# Antibody variants against a stress responsive alpha-beta barrel domain protein

A loop phenylalanine was the lone aromatic residue at this site on the target, a stress responsive alpha-beta barrel domain protein from Verrucomicrobiota. The binder was an antibody Fv. All structures were predicted, and the binding outcomes were computed from their interfaces rather than measured.

Target sequence: MLTHTVIFRTRRADKVALIREGLETLRNIEGVAFFHCGEPAPSPRPVVDDFFDCALVVAFEDDEAGLKRYSEHPIHVKFVEDYLKPAEGKLLVYDIKNFQK

Starting design: VH: DVQLQESGPSLVKPSQTLSLTCSVTGDSITNHILSWIRKFPGNRLEYMGYVDQDGDTYYNPSLKSRISITRDTSKNQYYLDLNSVTTEDTATYYCANAGGSYWGQGTLVTVSA VL: DIVLTQSPATLSVTPGNSVSLSCRASQSVGTKLHWYQQKSHESPRLLIKAANTLMSGIPSRFSGSGSGTDFTLSINSVETEDFGMYFCQQYYDLPFTFGGGTKLEIK

The predicted pose of the binder on its target:
């Protein structure tokens, strides 16, 4: 399983709204094991970095093949062009696979 | 823990550049969004700007032609330069992370002839 | 710029009594509002993040509430160490802005 985690920092309220709208369209991409998007859950714990605007977590049973299929999907291509690029924000991406045996 | 400490001159003459250093310990500055904030006489706080994890900056439009925020990752320091100061720039200057959980102790800078 | 208006400017209280401090925003900031305490000769201390999340190490007599434009910091049974300035800060939109502060003082 591969988990694809993306943290967005757009820093402008109208840009946050734009990314938020775009993230909900990604929910329509089928063939994923898990999809979650949302906003920070504020935490009193200093170790928790909750200074970001939006986040996405998506997972694929077929690892890199799933990620490639997802990234090339017409909805995802439209997301990049119509939401991500106009928002002009920063991304932080973590891709996670199972521990090697 | 992350600790921040401001340093620099306490007195600057009008028309000069105010230059301050924030020294950071406990973590790399490349892991943080780091801000400068000032408190004027009369308790008014102003957010001046920040430098992010990639080294990109934001400046408050009220200051944008006068302010520069830079960093030196090898020294784990970031800097404030404020050009063409006037007596209205007299304030206590703080370095802080953008989330507000870590602050330096502050340094008073007086702009006077 | 989003203007934050804090009231009252000064609040005189007898220790043991409870108080509420107001912060009003010129437009909605959702819950993206912090509360700071600043005592004389100290740097600001983050008490409440995101309108209502109490930071670790802050006494439970402090609480925050509100969303949108109206926010409240409450202190139940004020103690002598609570005297000082209280500031709200929005981080909804750049530039981030602070309220003018409320001074909490002994009556």
């Amino acid at each position: 399983m591969l988990t694809h985690t993306v943290i967005f920092r757009t820093r402008r309220a109208d840009k946050v709204a734009l990314i938020r709208e775009g993230l909900e369209t990604l929910r329509n991409i089928e063939g994923v094991a898990f999809f979650h998007c949302g906003e920070p859950a504020p935490s009193p714990r200093p170790v928790v970095d909750d200074f970001f605007d939006c986040a996405l977590v998506v997972a694929f049973e077929d690892d890199e093949a799933g990620l490639k299929r997802y990234s090339e999907h017409p909805i995802h291509v439209k997301f990049v062009e119509d939401y991500l690029k106009p928002a002009e924000g920063k991304l932080l991406v973590y891709d996670i696979k199972n521990f090697q045996k | 823990d992350v600790q921040l400490q401001e340093s620099g001159p306490s007195l600057v003459k009008p028309s000069q550049t105010l230059s301050l250093t924030c020294s950071v310990t406990g973590d790399s500055i490349t892991n943080h969004i780091l801000s400068w904030i000032r408190k004027f006489p009369g308790n008014r706080l102003e957010y001046m700007g920040y430098v992010d994890q990639d080294g990109d900056t934001y400046y408050n439009p009220s200051l944008k032609s006068r302010i520069s925020i830079t960093r030196d990752t090898s020294k784990n320091q970031y800097y404030l330069d404020l050009n063409s100061v006037t007596t209205e720039d007299t304030a206590t200057y703080y370095c802080a992370n953008a989330g507000g959980s870590y602050w330096g102790q502050g340094t008073l800078v007086t702009v006077s002839a | 710029d989003i203007v934050l208006t804090q009231s009252p400017a000064t609040l005189s209280v007898t220790p043991g009594n409870s108080v509420s401090l107001s912060c009003r925003a010129s437009q909605s900031v959702g819950t993206k509002l912090h509360w700071y305490q600043q005592k004389s000769h100290e740097s600001p201390r983050l008490l409440i993040k995101a309108a209502n999340t109490l930071m670790s190490g802050i006494p439970s007599r402090f609480s925050g509430s509100g969303s949108g434009t109206d926010f409240t910091l409450s202190i139940n049974s004020v103690e002598t160490e609570d005297f000082g300035m209280y500031f709200c800060q929005q981080y909804y939109d750049l530039p981030f802005t602070f309220g003018g502060g409320t001074k909490l003082e002994i009556k």

Binder residues carry H: or L: for the heavy or light chain, and target residues have no prefix. Numbering is sequential along each chain.

In the starting model, H:Ile33, H:Ala98 and L:Phe96 surrounded that phenylalanine, Phe51. H:Asp52, H:Asp54 and H:Asp56 formed salt bridges with Lys90. CDR-L2 lay along Pro42 to Pro44, and CDR-L3 along Arg11 to Ala13.

## H:D56N and H:A98G

Modeling suggested that, upon H:D56N and H:A98G, the binder lost affinity for the target. In CDR-H2, neutral asparagine gave up the salt bridge to Lys90, and H:Asp54 lost its own. In CDR-H3, glycine lacked the methyl group that had rested on Phe51. Either loss could have mattered.

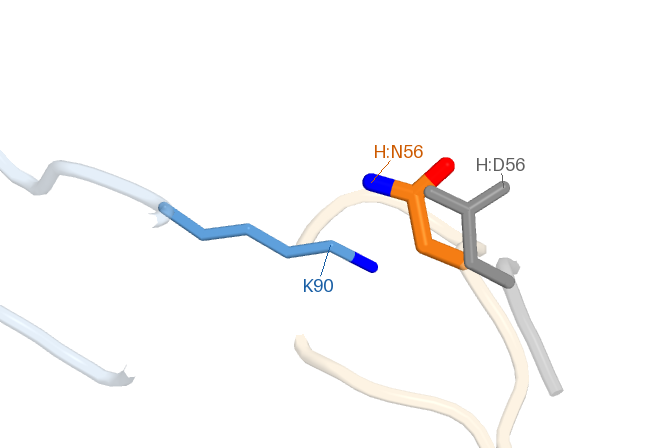
H:D56N beside Lys90, with the old side chain gray, the new one orange and target residues blue. In every panel, a dashed line is a polar contact in that particular model; the discussion ignores those that don't recur across predictions.

## H:Y50L, H:D56Y and L:T53I

Together, H:Y50L, H:D56Y and L:T53I were expected to weaken the complex. Neither new CDR-H2 residue held a steady contact, whereas H:Tyr50 had grazed Arg11 and H:Asp56 had paired with Lys90. In CDR-L2, isoleucine kept Ser43 and Pro44 but lost Pro42. A new salt bridge from L:Asp93 to Arg12 apparently did not compensate.

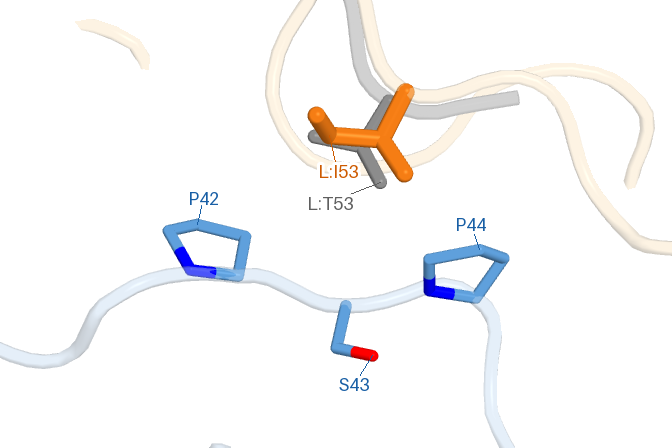
L:T53I beside Pro42, Ser43 and Pro44.

## L:K49L, L:M55N and L:L94Q

Relative to the starting design, L:K49L, L:M55N and L:L94Q made the predicted interaction neither stronger nor weaker. Replacing framework L:Lys49 removed a salt bridge to Asp50 and a hydrogen bond to the Ser43 backbone. The leucine lay against Pro44, which L:Asn55 now only brushed. In CDR-L3, glutamine kept the packing on Arg11 and Arg12 and added a backbone hydrogen bond with Arg11, perhaps offsetting the losses. The mutant was not kept.

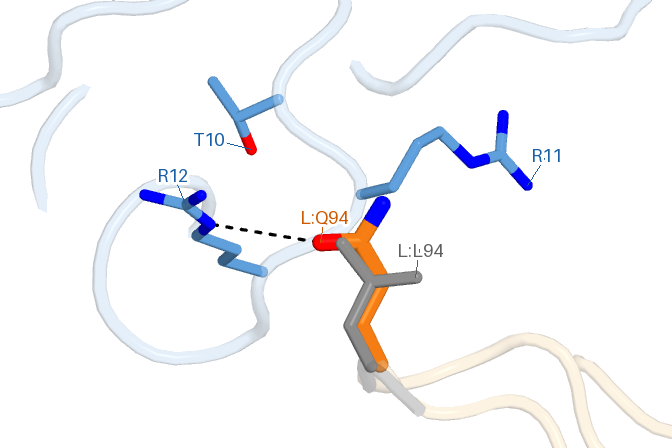
L:L94Q beside Thr10, Arg11 and Arg12.

## H:D52W and L:F96V

With H:D52W and L:F96V, predicted binding went down. Tryptophan in CDR-H2 leaned on Arg9 and Lys90 but could not replace the aspartate's salt bridge to the lysine. The smaller valine in CDR-L3 still reached Phe51. The lost charge or lost phenyl ring may have outweighed new contacts elsewhere with Arg11 and Pro46.

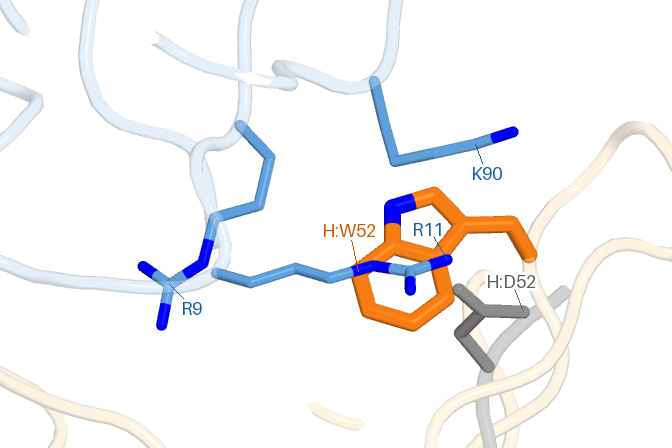
H:D52W beside Arg9, Arg11 and Lys90.

## H:G99F and L:D93E

Modeling suggested that, upon H:G99F and L:D93E, the binder lost much of its affinity. The complex could not be modelled reliably, so the new contacts were unknown. H:Gly99 in CDR-H3 had sat at the edge of Phe51, possibly without room for a ring. Lengthening L:Asp93 may have disturbed its hydrogen bond to the Ala13 backbone.

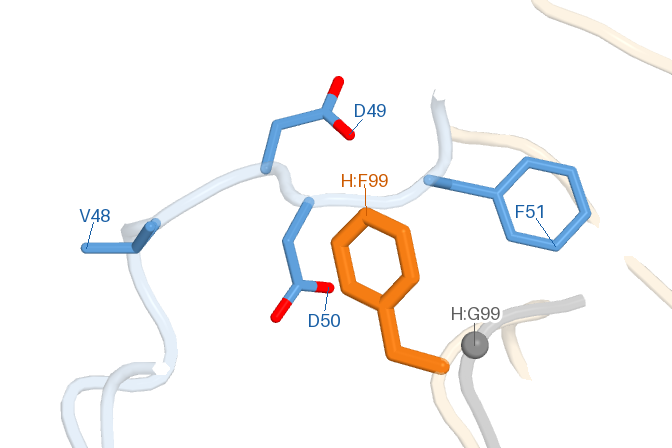
H:G99F with target residues Val48 to Phe51.

## H:Y50L and L:Y92R

The pair H:Y50L and L:Y92R was expected to weaken the complex greatly. It removed two tyrosines, one near Arg11 and one against Ala13, and no trustworthy binding arrangement emerged. An added positive charge in CDR-L3 might have been unwelcome near Arg11 and Arg12, but there were no contacts to confirm this.

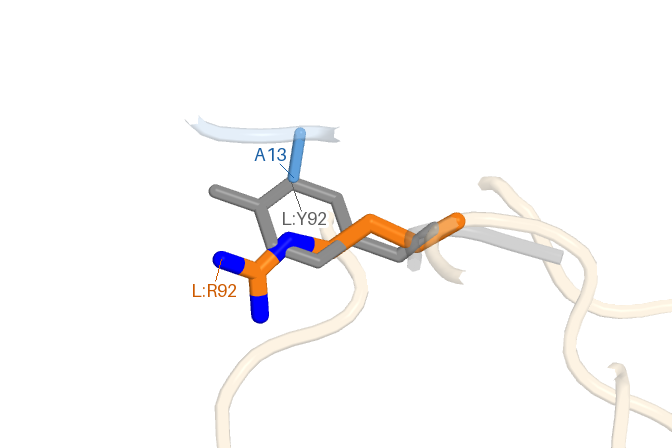
L:Y92R with Ala13.

## L:L54F and L:L94E

Relative to the starting design, L:L54F and L:L94E made the predicted interaction stronger. Glutamate preserved leucine's packing against Arg11 and Arg12 while adding a salt bridge and a backbone hydrogen bond with Arg11. Position L:54 in CDR-L2 only skimmed Pro44 before and after, so the glutamate seemed the likelier contributor, though it was not tested alone. Elsewhere, H:Tyr50 met Phe51, H:Tyr58 met Arg11, and H:Gln53 hydrogen-bonded to Asp49. This mutant became the best design so far.

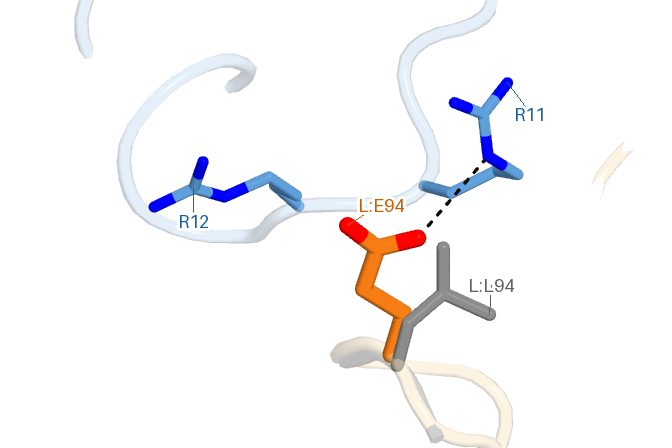
L:L94E beside Arg11 and Arg12.

## H:Y58W and L:M55L

When H:Y58W and L:M55L were added, computed binding fell. Tryptophan in CDR-H2 still lay against Arg11, and leucine in CDR-L2 against Pro44. Apart from L:Phe96 losing touch with Arg11, the contacts offered little explanation.

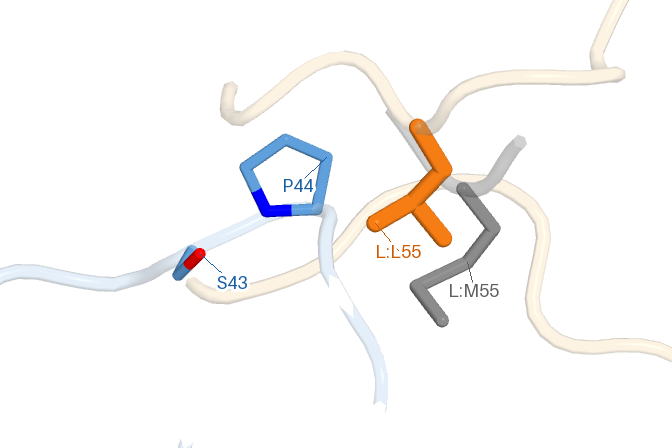
L:M55L beside Ser43 and Pro44.

## H:Y58R and L:E94D

Modeling suggested that, upon H:Y58R and L:E94D, the binder roughly retained its affinity. The shorter aspartate kept the backbone hydrogen bond with Arg11 but lost glutamate's salt bridge and packing. H:Arg58 left Arg11, bonded to the Thr10 backbone and lay against the like-charged Arg12. Gains and losses may have cancelled, and neither change was carried forward.

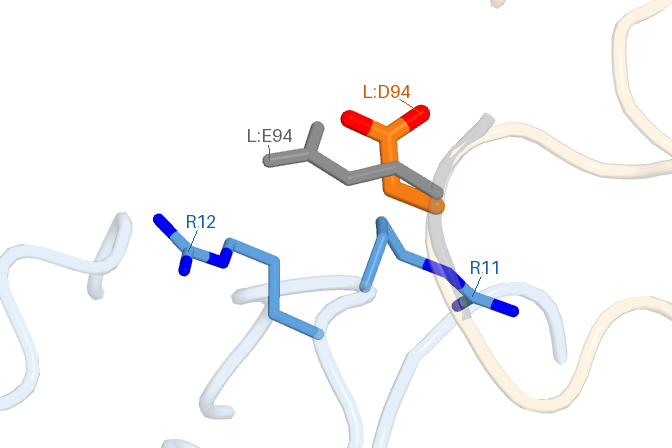
L:E94D beside Arg11 and Arg12.

## H:I33D, L:G30E and L:E94L

The combination of H:I33D, L:G30E and L:E94L was expected to leave the complex about as stable. In CDR-H1, aspartate traded packing on Phe51 for salt bridges to Arg9 and Arg11. In CDR-L1, where glycine had made no steady contact, glutamate paired with Arg20 but approached the like-charged Glu39. Leucine gave up both polar links to Arg11. The exchanges seemed to balance, and the mutant was set aside.

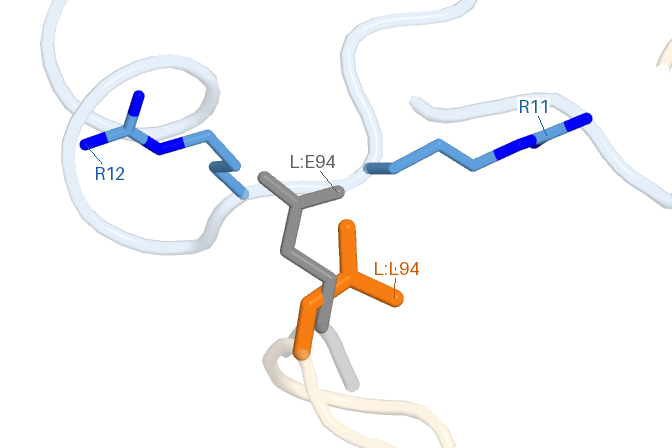
L:E94L beside Arg11 and Arg12.

## H:A98F and L:E94Y

Relative to the best design so far, H:A98F and L:E94Y made the predicted interaction far weaker. The binder could not be placed with confidence. Alanine had already touched Phe51, so phenylalanine may have crowded it, and tyrosine lacked the charge that had paired with Arg11.

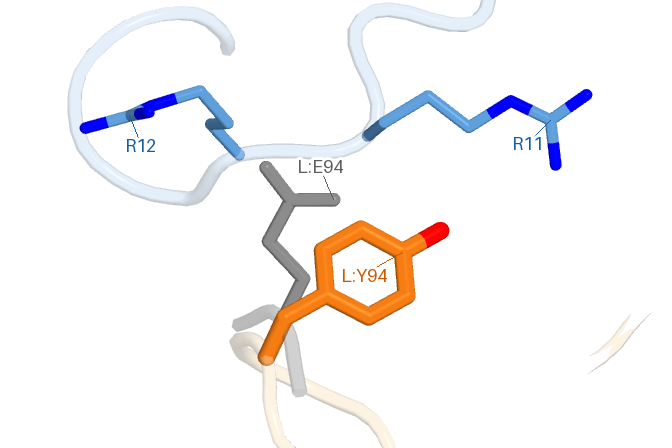
L:E94Y with Arg11 and Arg12.

## H:D52E, L:A50S and L:Y92F

With H:D52E, L:A50S and L:Y92F, modelled binding went down. The longer acid kept its bridges to Arg9 and Lys90 and also reached Arg11, while serine and phenylalanine preserved the contacts with Pro42 and Ala13, respectively. However, Arg11 lost its bridge to L:Glu94 and its packing with H:Tyr58. The new salt bridge may have come at the expense of existing partners.

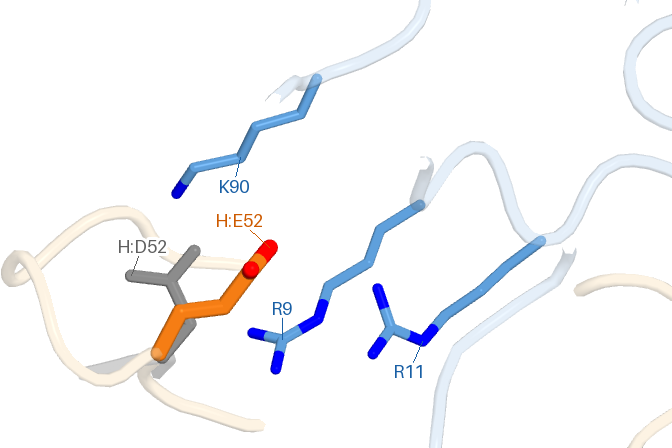
H:D52E beside Arg9, Arg11 and Lys90.

## H:Y50W and L:T53Q

Modeling suggested that, upon H:Y50W and L:T53Q, affinity dropped sharply. Tryptophan stayed on Phe51 but lost tyrosine's hydrogen bond and packing with Arg11, which again parted from H:Tyr58 and lost its bridge to L:Glu94. Glutamine touched Pro44 instead of Pro42 and Ser43. Disruption at either patch could have contributed.

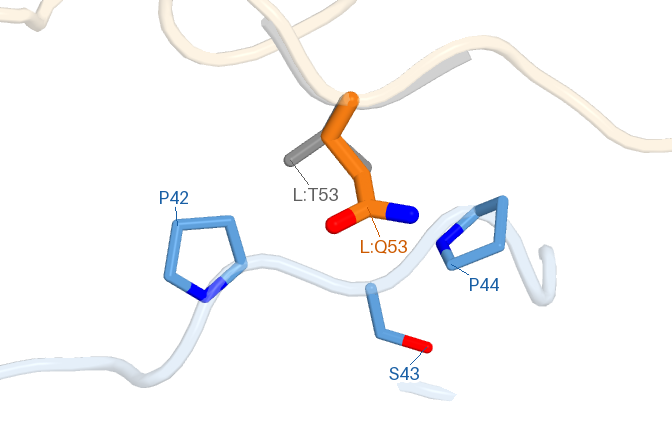
L:T53Q beside Pro42, Ser43 and Pro44.

## H:N31I, H:Q53E and L:E94L

Together, H:N31I, H:Q53E and L:E94L were expected to strengthen the complex. In CDR-H2, glutamate exchanged a hydrogen bond to Asp49 for a salt bridge to Arg9, a plausible but unisolated source of the gain. Position H:31 in CDR-H1 made no lasting contact either way. L:Leu94 kept the backbone hydrogen bond and packing with Arg11, so a salt bridge from that position appeared dispensable. All three changes were carried forward, alongside L:Phe54.

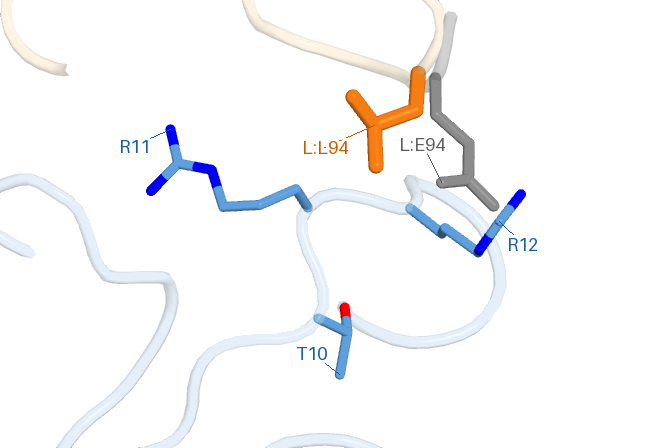
L:E94L beside Thr10, Arg11 and Arg12.

## L:F54L, L:Y92D and L:D93M

Compared with the best design so far, L:F54L, L:Y92D and L:D93M made the computed interaction much weaker. Position L:54 remained peripheral, but both new CDR-L3 residues drew away from Ala13, and the hydrogen bond to its backbone vanished. L:Leu94 and L:Phe96 also lost links to Arg11, suggesting that the whole loop had loosened.

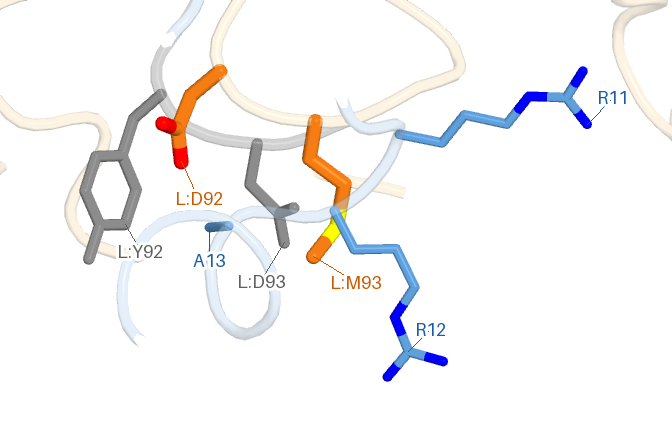
L:D93M and L:Y92D beside Arg11, Arg12 and Ala13.

## L:F54V and L:Y91D

With L:F54V and L:Y91D, predicted binding went up. In CDR-L3, tyrosine had hardly reached Arg11, whereas aspartate formed a salt bridge with it. Valine, like phenylalanine, only brushed Pro44, which pointed to the new charge pair without proving its role. H:Tyr50 regained Phe51 and H:Ser101 met Pro46, although L:Lys32 now sat near the like-charged Arg11. This mutant became the best design so far.

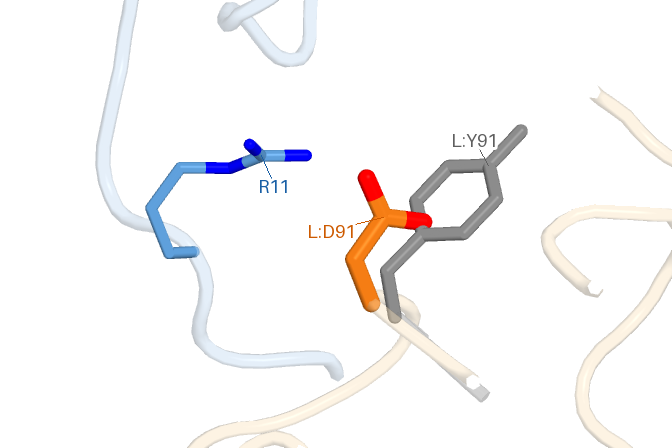
L:Y91D beside Arg11.

## H:D52Y and L:D91L

Modeling suggested that, upon H:D52Y and L:D91L, the binder lost a great deal of affinity. The two aspartates' salt bridges to Arg9, Lys90 and Arg11 disappeared, as did the one from H:Glu53 to Arg9. Tyrosine against Arg9 and leucine against Phe51 were apparently poor substitutes on so basic a surface.

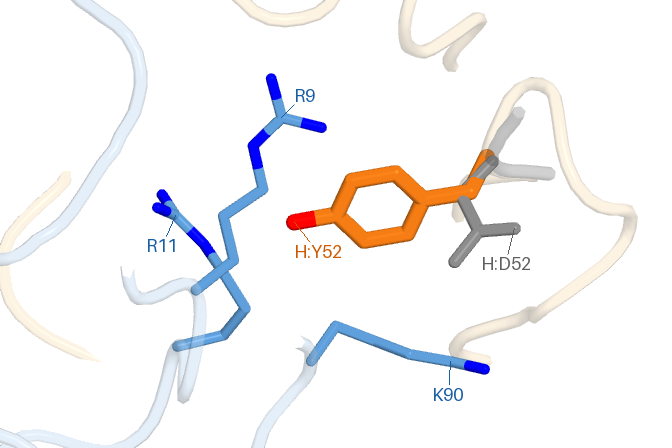
H:D52Y beside Arg9, Arg11 and Lys90.

## The resulting design

The best design overall was the mutant that introduced L:F54V and L:Y91D. It differed from the start by H:N31I, H:Q53E, L:L54V and L:Y91D. It was predicted to bind far better than the start, with a confidently modelled interface.

Final design: VH: DVQLQESGPSLVKPSQTLSLTCSVTGDSITIHILSWIRKFPGNRLEYMGYVDEDGDTYYNPSLKSRISITRDTSKNQYYLDLNSVTTEDTATYYCANAGGSYWGQGTLVTVSA VL: DIVLTQSPATLSVTPGNSVSLSCRASQSVGTKLHWYQQKSHESPRLLIKAANTVMSGIPSRFSGSGSGTDFTLSINSVETEDFGMYFCQQDYDLPFTFGGGTKLEIK

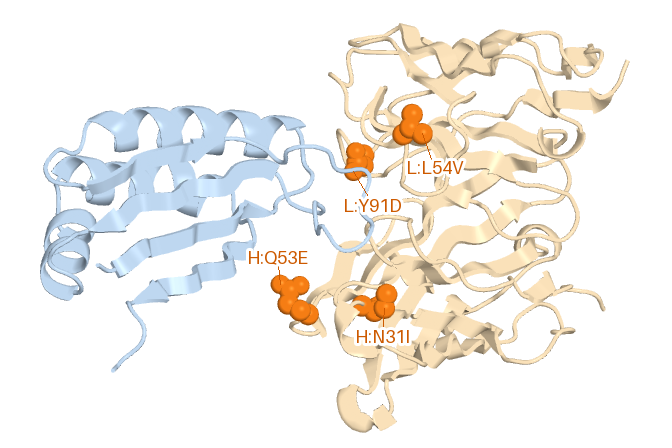
The final complex, with the target pale blue, the binder pale orange and side chains that differ from the start as orange spheres.

## What the target wanted from a binder

The predictions favored acids facing Arg9, Arg11 and Lys90. H:Asp52 bridged Arg9 and Lys90, H:Glu53 paired with Arg9, H:Asp54 and H:Asp56 with Lys90, and L:Asp91 with Arg11. Around Phe51 they favored nonpolar packing from H:Ile33, H:Tyr50, L:Phe96 and the small H:Ala98. At the edges, L:Tyr92 and L:Asp93 held Ala13, while L:Ala50, L:Thr53 and L:Met55 followed Pro42 to Pro44. Position L:94 was more permissive, with leucine, glutamine, glutamate and aspartate all appearing in mutants that held or improved predicted binding.

Every mutant combined changes, so lessons about single positions remained inferences. With that limit, the predictions argued against removing or lengthening the acid at H:52, neutralizing H:56 or L:91, putting large rings at H:98 or H:99, and replacing H:Tyr50, L:Thr53, L:Tyr92 or L:Asp93. They favored added negative charge where it reached a basic partner and left the neighboring contacts largely intact.